# Tuning a minibinder against a bacterial thioredoxin domain-containing protein

The binder covered a patch formed by two helices, a loop and nearby strand residues of a bacterial thioredoxin domain-containing protein. Leucine, methionine, proline and tyrosine side chains lay there alongside lysines and glutamines. All structures and binding outcomes described here were computed, and none came from an assay.

Target sequence: MIKEITNTDYKETIAATPAGVCIVFKELCPHCKNMEKVLEKFGQLMPAAVLLGLDIQKNPDAAKALGAERAPTVCVIKDGAVRRTKTGLMNPKELLALYQMG

Starting binder, 68 residues: MKLLRELMELMGVSERTQRRVIRILMAGGSDAERRVRRALRREEPNLSAFQVNNIVLLAMKEAREEMQ

Modelled complex:
């Protein structure tokens, strides 16, 4: 279940997130649809992970603050802060590796 | 136990340890969670507490689902 966040609530939502990932996406984006499937599989493997989504077209200020210039971008959240971002496609194994980095 | 095996493989848990975890879960019992956690810590000392906790969480979730 990917929860959508916005310009107005992303700071509070991320601050309240002990561990999770946020996908920065846009409409009519085949790579973003592929990454949604990757996040769904990741969520099955890591049921404690919080899954968030941010529409870059509707929320450009939030996207810039998270360090996302393009879609798709994945942001790893640990202890209420974005720790890493990566733009582009990745498979569930690669996302897990990014998520586990210290 | 398909997702659990996949997660353990991705985290680098040895096949021997994977089989031990599955055996504990199939045997069941009120202390299965504790026994799985102990086995992971003993057999896979390089796993972080974060990794162990996530494996244990998925293990107990899948074990409950297979009993239904």
């Amino acid at each position: 279940m990917i929860k959508e966040i916005t310009n107005t609530d992303y700071k509070e939502t991320i601050a309240a997130t002990p561990a999770g990932v946020c996908i920065v996406f846009k409409e009519l984006c085949p790579h973003c649809k592929n990454m949604e499937k990757v996040l769904e599989k990741f969520g099955q493997l890591m049921p404690a992970a919080v899954l968030l989504g941010l529409d870059i077209q509707k929320n450009p200020d939030a996207a810039k603050a998270l360090g996302a210039e393009r879609a798709p971008t994945v942001c790893v959240i640990k202890d209420g802060a974005v720790r890493r971002t990566k733009t582009g496609l990745m498979n569930p194994k690669e996302l897990l590796a990014l998520y586990q980095m210290g | 136990m398909k997702l659990l095996r996949e997660l353990m493989e991705l985290m680098g848990v040895s096949e021997r340890t994977q089989r031990r975890v599955i055996r504990i879960l199939m045997a069941g019992g009120s202390d299965a969670e504790r026994r799985v956690r102990r086995a992971l810590r003993r057999e896979e000392p390089n796993l972080s507490a974060f990794q162990v906790n996530n494996i244990v969480l998925l293990a107990m979730k899948e074990a409950r689902e297979e009993m239904q």

The binder faced the target with helices 1 and 4. Each step made one substitution in the reference, meaning the best design up to that point.

## Step 1: L10D

L10, on binder helix 1, lay against target K93 and L96. With aspartate there, predicted binding was much weaker, and no reliable bound arrangement emerged. The likely cost was replacing a nonpolar partner for target L96 with a carboxylate, which is expensive to take out of water.

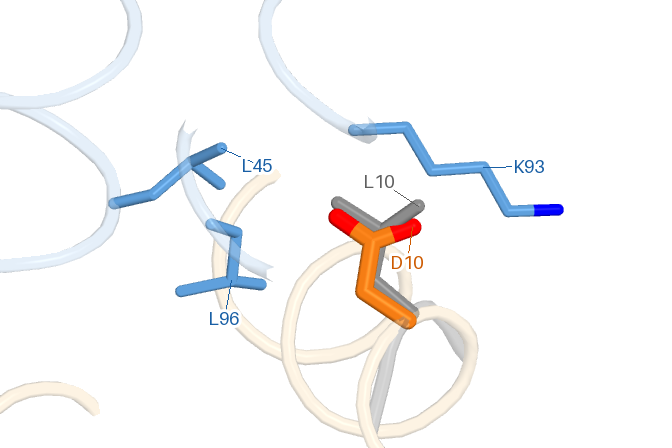
L10D laid onto the earlier design's pose, with the old side chain gray, the new one orange, and target L45, K93 and L96 blue. Dashes in these pictures mark polar contacts in a single prediction; some don't hold up in repeat predictions, and the text doesn't count them.

## Step 2: L58N

On helix 4, asparagine replaced L58, which had rested on target L45 and P47. This was predicted to be strongly deleterious, and the complex could not be modelled with confidence. Asparagine is not far from leucine in size, but its polar amide was probably a poor match for two nonpolar neighbours.

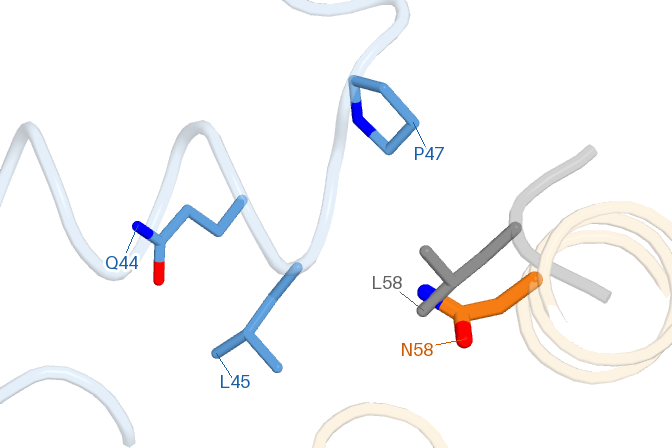
L58N beside target Q44, L45 and P47.

## Step 3: L57I

Binder L57, also on helix 4, only grazed target A48. Changing it to isoleucine was predicted to be beneficial, and this design became the reference.

I57 lightly touched target P47 and A48, while binder F50 gained packing against target A19 and K78. The benefit may have been indirect, with the differently branched side chain adjusting how helix 4 sat.

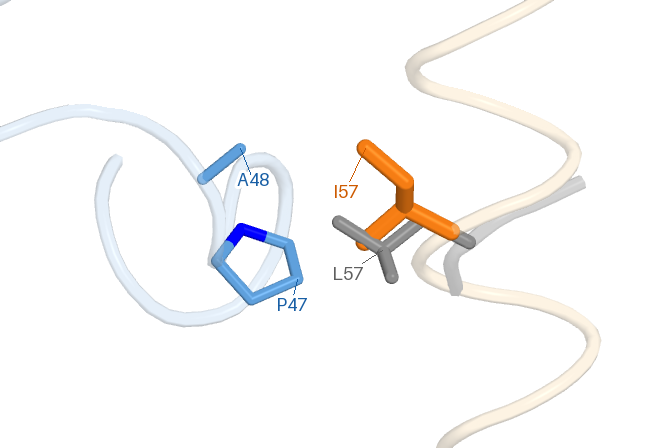
L57I with target P47 and A48.

## Step 4: L58F

Binder L58, the partner of target L45 and P47, was next changed to phenylalanine. Predicted binding fell sharply, leaving no trustworthy pose. Together with L58N, this suggested that the site needed both nonpolar character and a suitable shape, which a rigid ring may have lacked.

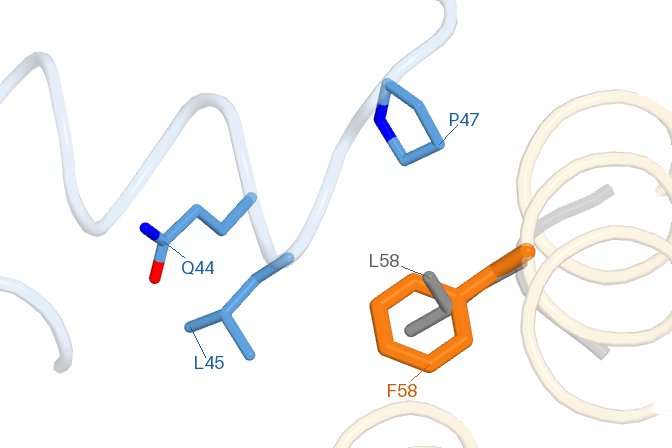
L58F near target Q44, L45 and P47.

## Step 5: L7F

Phenylalanine was also tried at L7 on helix 1, which packed against target L45 and M46. The result was far weaker predicted binding. The binder could not be placed confidently, so the cause was uncertain, but the larger ring plausibly crowded a closely fitted spot.

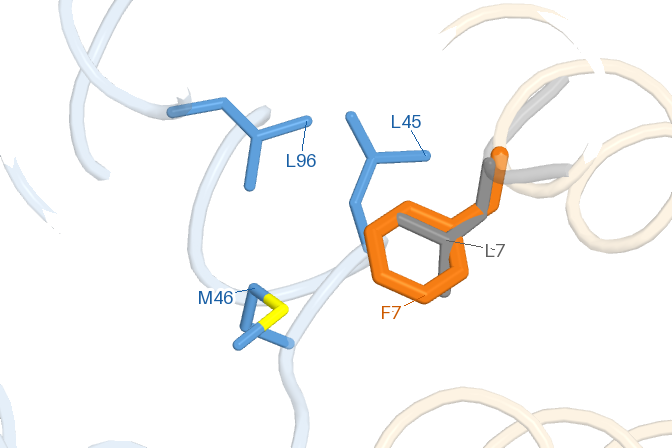
L7F among target L45, M46 and L96.

## Step 6: N54H

N54 on helix 4, which sat against target M46, became histidine. The substitution was predicted to be deleterious.

H54 kept the contact with target M46, added A48 and Y99, and hydrogen-bonded to that tyrosine. Meanwhile, binder Q51 lost its packing on target Q100. Fitting in the ring may have cost more than the added contacts returned.

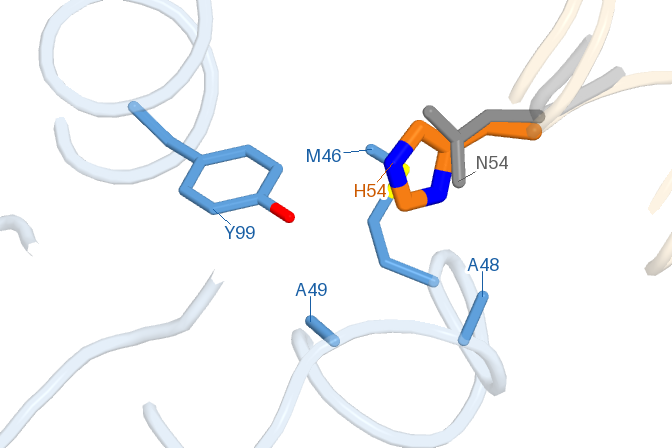
N54H with target M46, A48, A49 and Y99.

## Step 7: Q51M

Methionine replaced Q51 on helix 4, a residue that hydrogen-bonded to target Q100 and packed against it. Predicted binding was stronger, so Q51M joined L57I in the reference.

M51 lay against target M46 and Q100, and binder S48, in the preceding loop, now made backbone and side-chain hydrogen bonds to Q100. Binder L3 also reached target L45, while binder M11 left target M46. A reasonable reading was that methionine gave target M46 a nonpolar partner while the loop took over the hydrogen bonding.

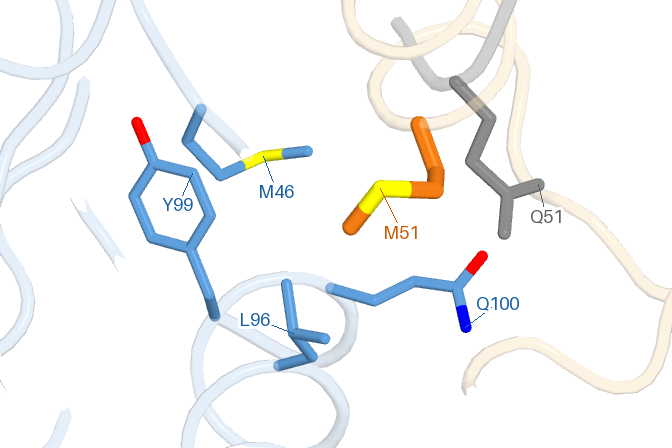
Q51M alongside target M46, L96, Y99 and Q100.

## Step 8: E6S

E6 on helix 1 formed a salt bridge with target K41 and packed against K41 and L45. Shortening it to serine made predicted binding much weaker. S6 only brushed those two residues, presumably lacking both the charge to pair with the lysine and the length to cover the leucine.

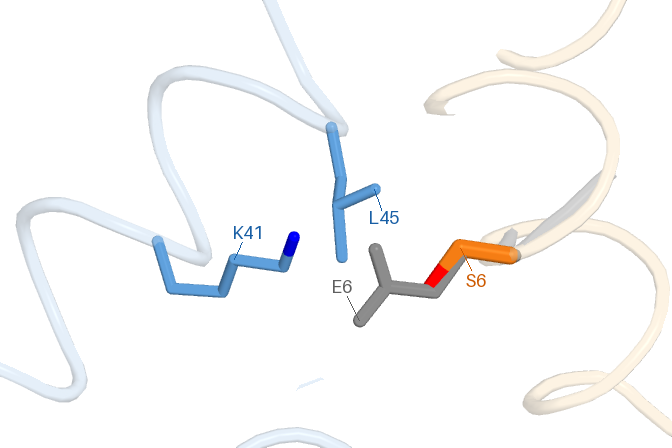
E6S opposite target K41 and L45.

## Step 9: L47I

Binder L47, in the loop before helix 4, made only marginal contact with target Q100. Isoleucine here was predicted to be beneficial and was carried forward with L57I and Q51M.

I47 remained just as marginal to target Q100, so the contacts did not explain the gain. An effect on the loop's conformation was one possibility.

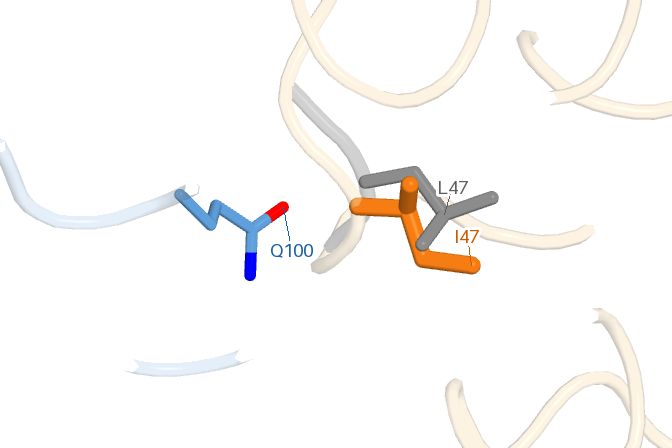
L47I near target Q100.

## Step 10: L3E

Near the start of helix 1, glutamate replaced L3, which touched target Q44 and L45. Predicted binding was weaker than for the reference.

E3 held on to target L45 but not Q44, and binder M11 picked up target Q100. Glutamate's methylene groups could probably supply only part of the packing that leucine had offered.

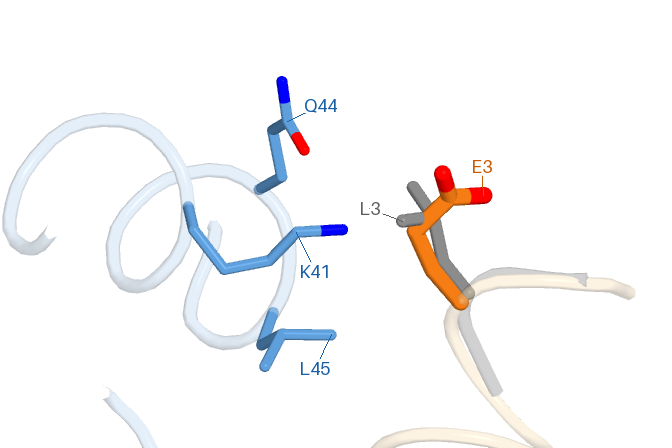
L3E with target K41, Q44 and L45.

## Step 11: S48D

Binder loop residue S48, which packed against target Q100 and hydrogen-bonded to it, was changed to aspartate. The predicted effect was strongly deleterious.

D48 had no lasting contact with the target. Other contacts shifted both ways, and the losses included binder L7 on target M46 and binder F50 on target K78. The larger, charged group likely could not adopt serine's close geometry, and the disturbance seemed to spread.

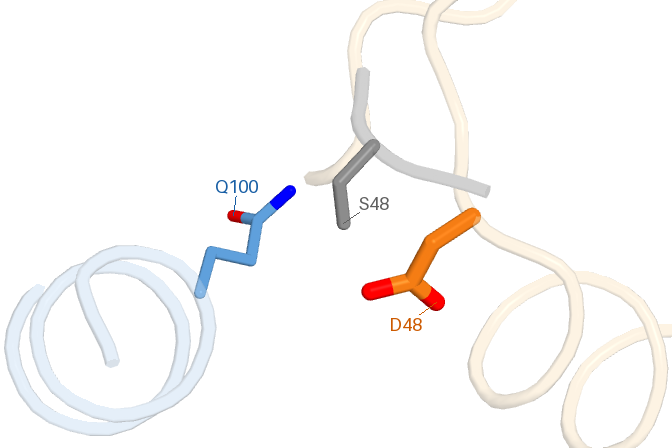
S48D beside target Q100.

## Step 12: M51T

Threonine took the place of binder M51, which spanned target M46 and Q100. Binding was predicted to be far weaker.

T51 hydrogen-bonded to target Q100 but did not reach M46, and binder S48 lost its hydrogen bonds to Q100. The new polar contact was apparently poor compensation, and threonine's low helix propensity may have added to the cost.

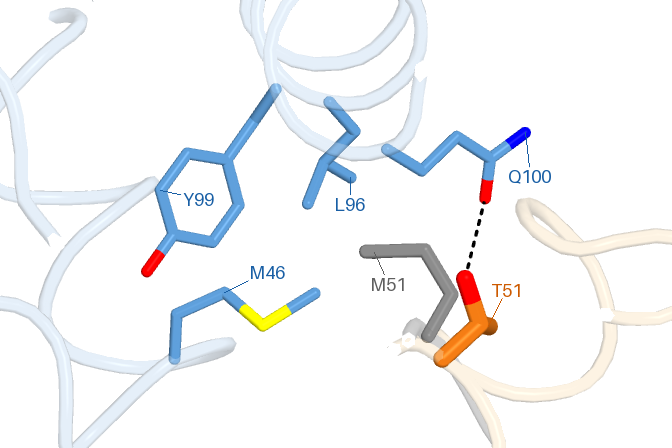
M51T with target M46, L96, Y99 and Q100.

## Step 13: F50D

F50 on helix 4 lay against target A19, K78 and Y99. Substituting aspartate caused a large drop in predicted binding. D50 formed a salt bridge with target K78, but the ring's packing was gone. A surface ion pair competes with water and probably could not repay that loss.

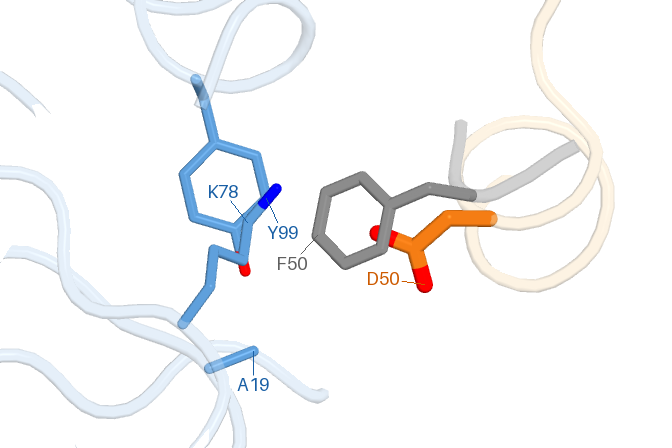
F50D facing target A19, K78 and Y99.

## Step 14: M51E

Binder M51, packed against target M46 and Q100, was changed to glutamate. This was predicted to be highly deleterious.

E51 hydrogen-bonded to target Q100 without packing on M46, and binder S48 lost its backbone hydrogen bond to Q100. Since glutamate is nearly as long as methionine, reach alone appeared insufficient without a nonpolar tip.

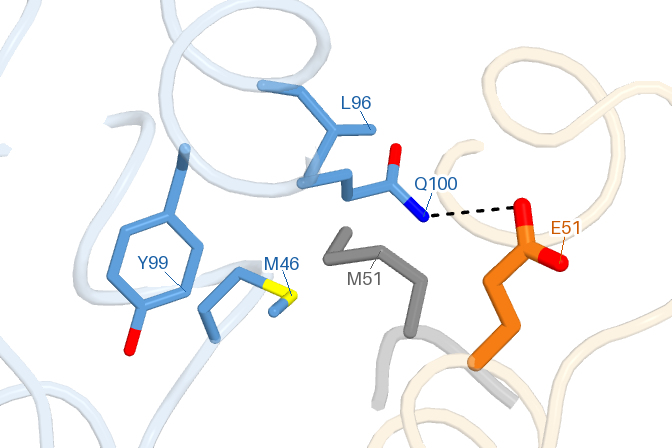
M51E near target M46, L96, Y99 and Q100.

## Step 15: M51S

Serine was then tried in place of the same methionine and its contacts with target M46 and Q100. Predicted binding was again much weaker.

Like threonine, S51 hydrogen-bonded to target Q100 while binder S48 stopped doing so. Every polar residue seen at position 51, including the original glutamine, made this bond and fared worse than methionine, which pointed to the value of packing on target M46 and leaving Q100 to the loop.

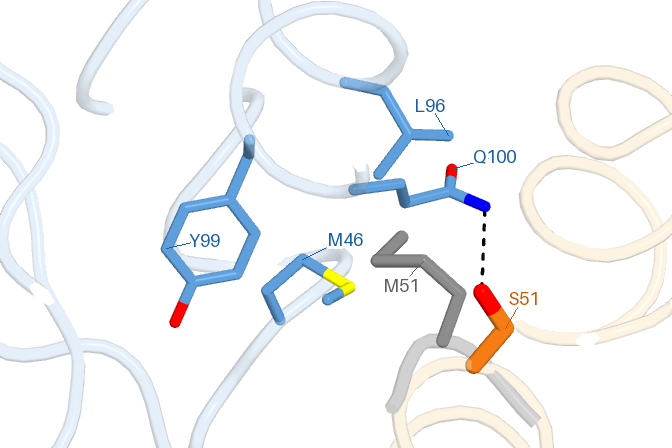
M51S among target M46, L96, Y99 and Q100.

## Step 16: N54A

Binder N54, in contact with target M46, was trimmed to alanine. Predicted binding weakened greatly.

A54 still touched target M46, and binder L10 gained a contact with target K93, so the contacts offered no clear explanation. With histidine also disfavored, asparagine's particular size and polarity may have mattered.

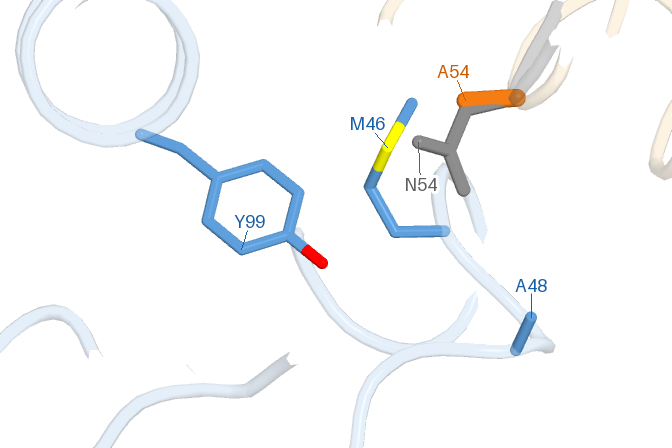
N54A with target M46, A48 and Y99.

## Step 17: F50W

Tryptophan replaced binder F50, whose ring met target A19, K78 and Y99. The change was predicted to be strongly deleterious.

W50 kept target Y99 but exchanged A19 and K78 for M46 and Q100. Helix 1 also lost packing, including binder L7 on target L96. The bigger ring probably did not fit phenylalanine's site and shifted the binder as it settled elsewhere.

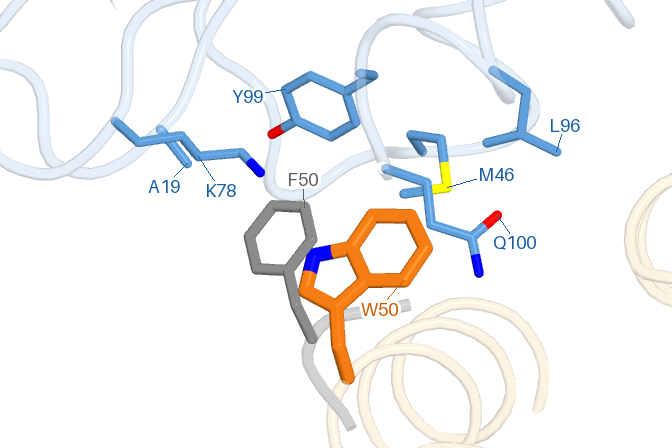
F50W with target A19, M46, K78, L96, Y99 and Q100.

## Step 18: F50Y

Tyrosine added a hydroxyl to binder F50, the partner of target A19, K78 and Y99. Predicted binding was weaker, though by less than with aspartate or tryptophan.

Y50 retained target A19 and K78 and hydrogen-bonded to D79, but lost Y99. Binder S48 and M51 stopped packing on target Q100, although binder M11 and N46 gained contacts there. Satisfying the hydroxyl may have drawn the ring out of its preferred position.

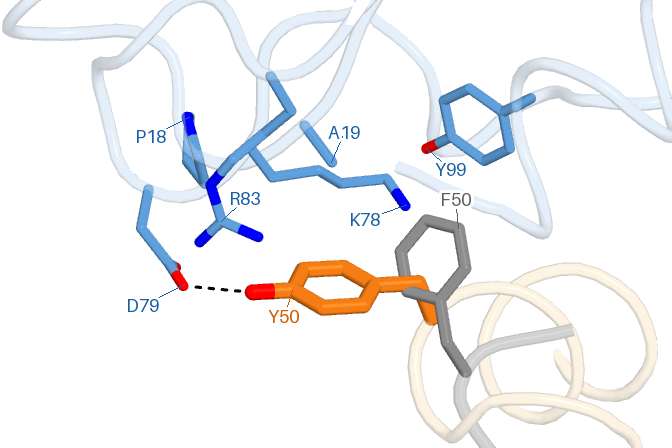
F50Y with target P18, A19, K78, D79, R83 and Y99.

## The best design and what the target wanted

The best design was the reference from step 9, carrying L47I, Q51M and L57I. Its interface was modelled with confidence, and its predicted binding was much stronger than that of the starting binder.

Final sequence: MKLLRELMELMGVSERTQRRVIRILMAGGSDAERRVRRALRREEPNISAFMVNNIVILAMKEAREEMQ

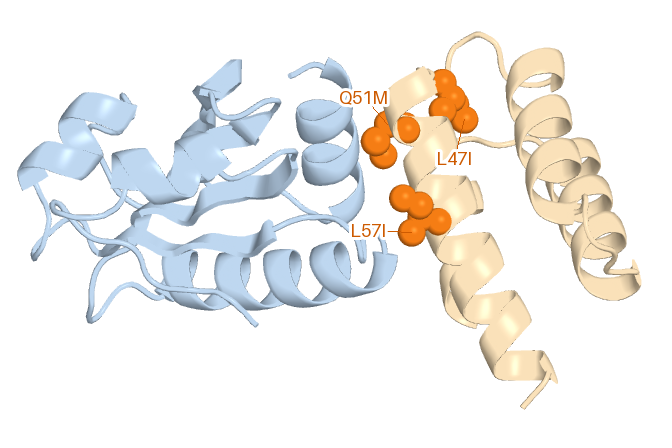
The whole final complex, with the target pale blue, the binder pale orange, and the side chains from L47I, Q51M and L57I as orange spheres.

The predictions favored aliphatic side chains over target L45, M46, P47 and L96, supplied by binder leucines at positions 3, 7, 10 and 58 and methionine at 51. Phenylalanine at binder position 50 best suited target A19, K78 and Y99. The favored polar residues on the binder were E6 paired with target K41, S48 hydrogen-bonded to target Q100, and N54 beside target M46. At the fringe, isoleucine was preferred to leucine at binder positions 47 and 57, for less clear reasons.

The predictions disfavored polar or charged replacements at the nonpolar positions, extra aromatic bulk at binder positions 7, 50 and 58, and each change tried at E6, S48 and N54. New hydrogen bonds or salt bridges from positions 50, 51 and 54 did not improve predicted binding when they came at the expense of existing packing.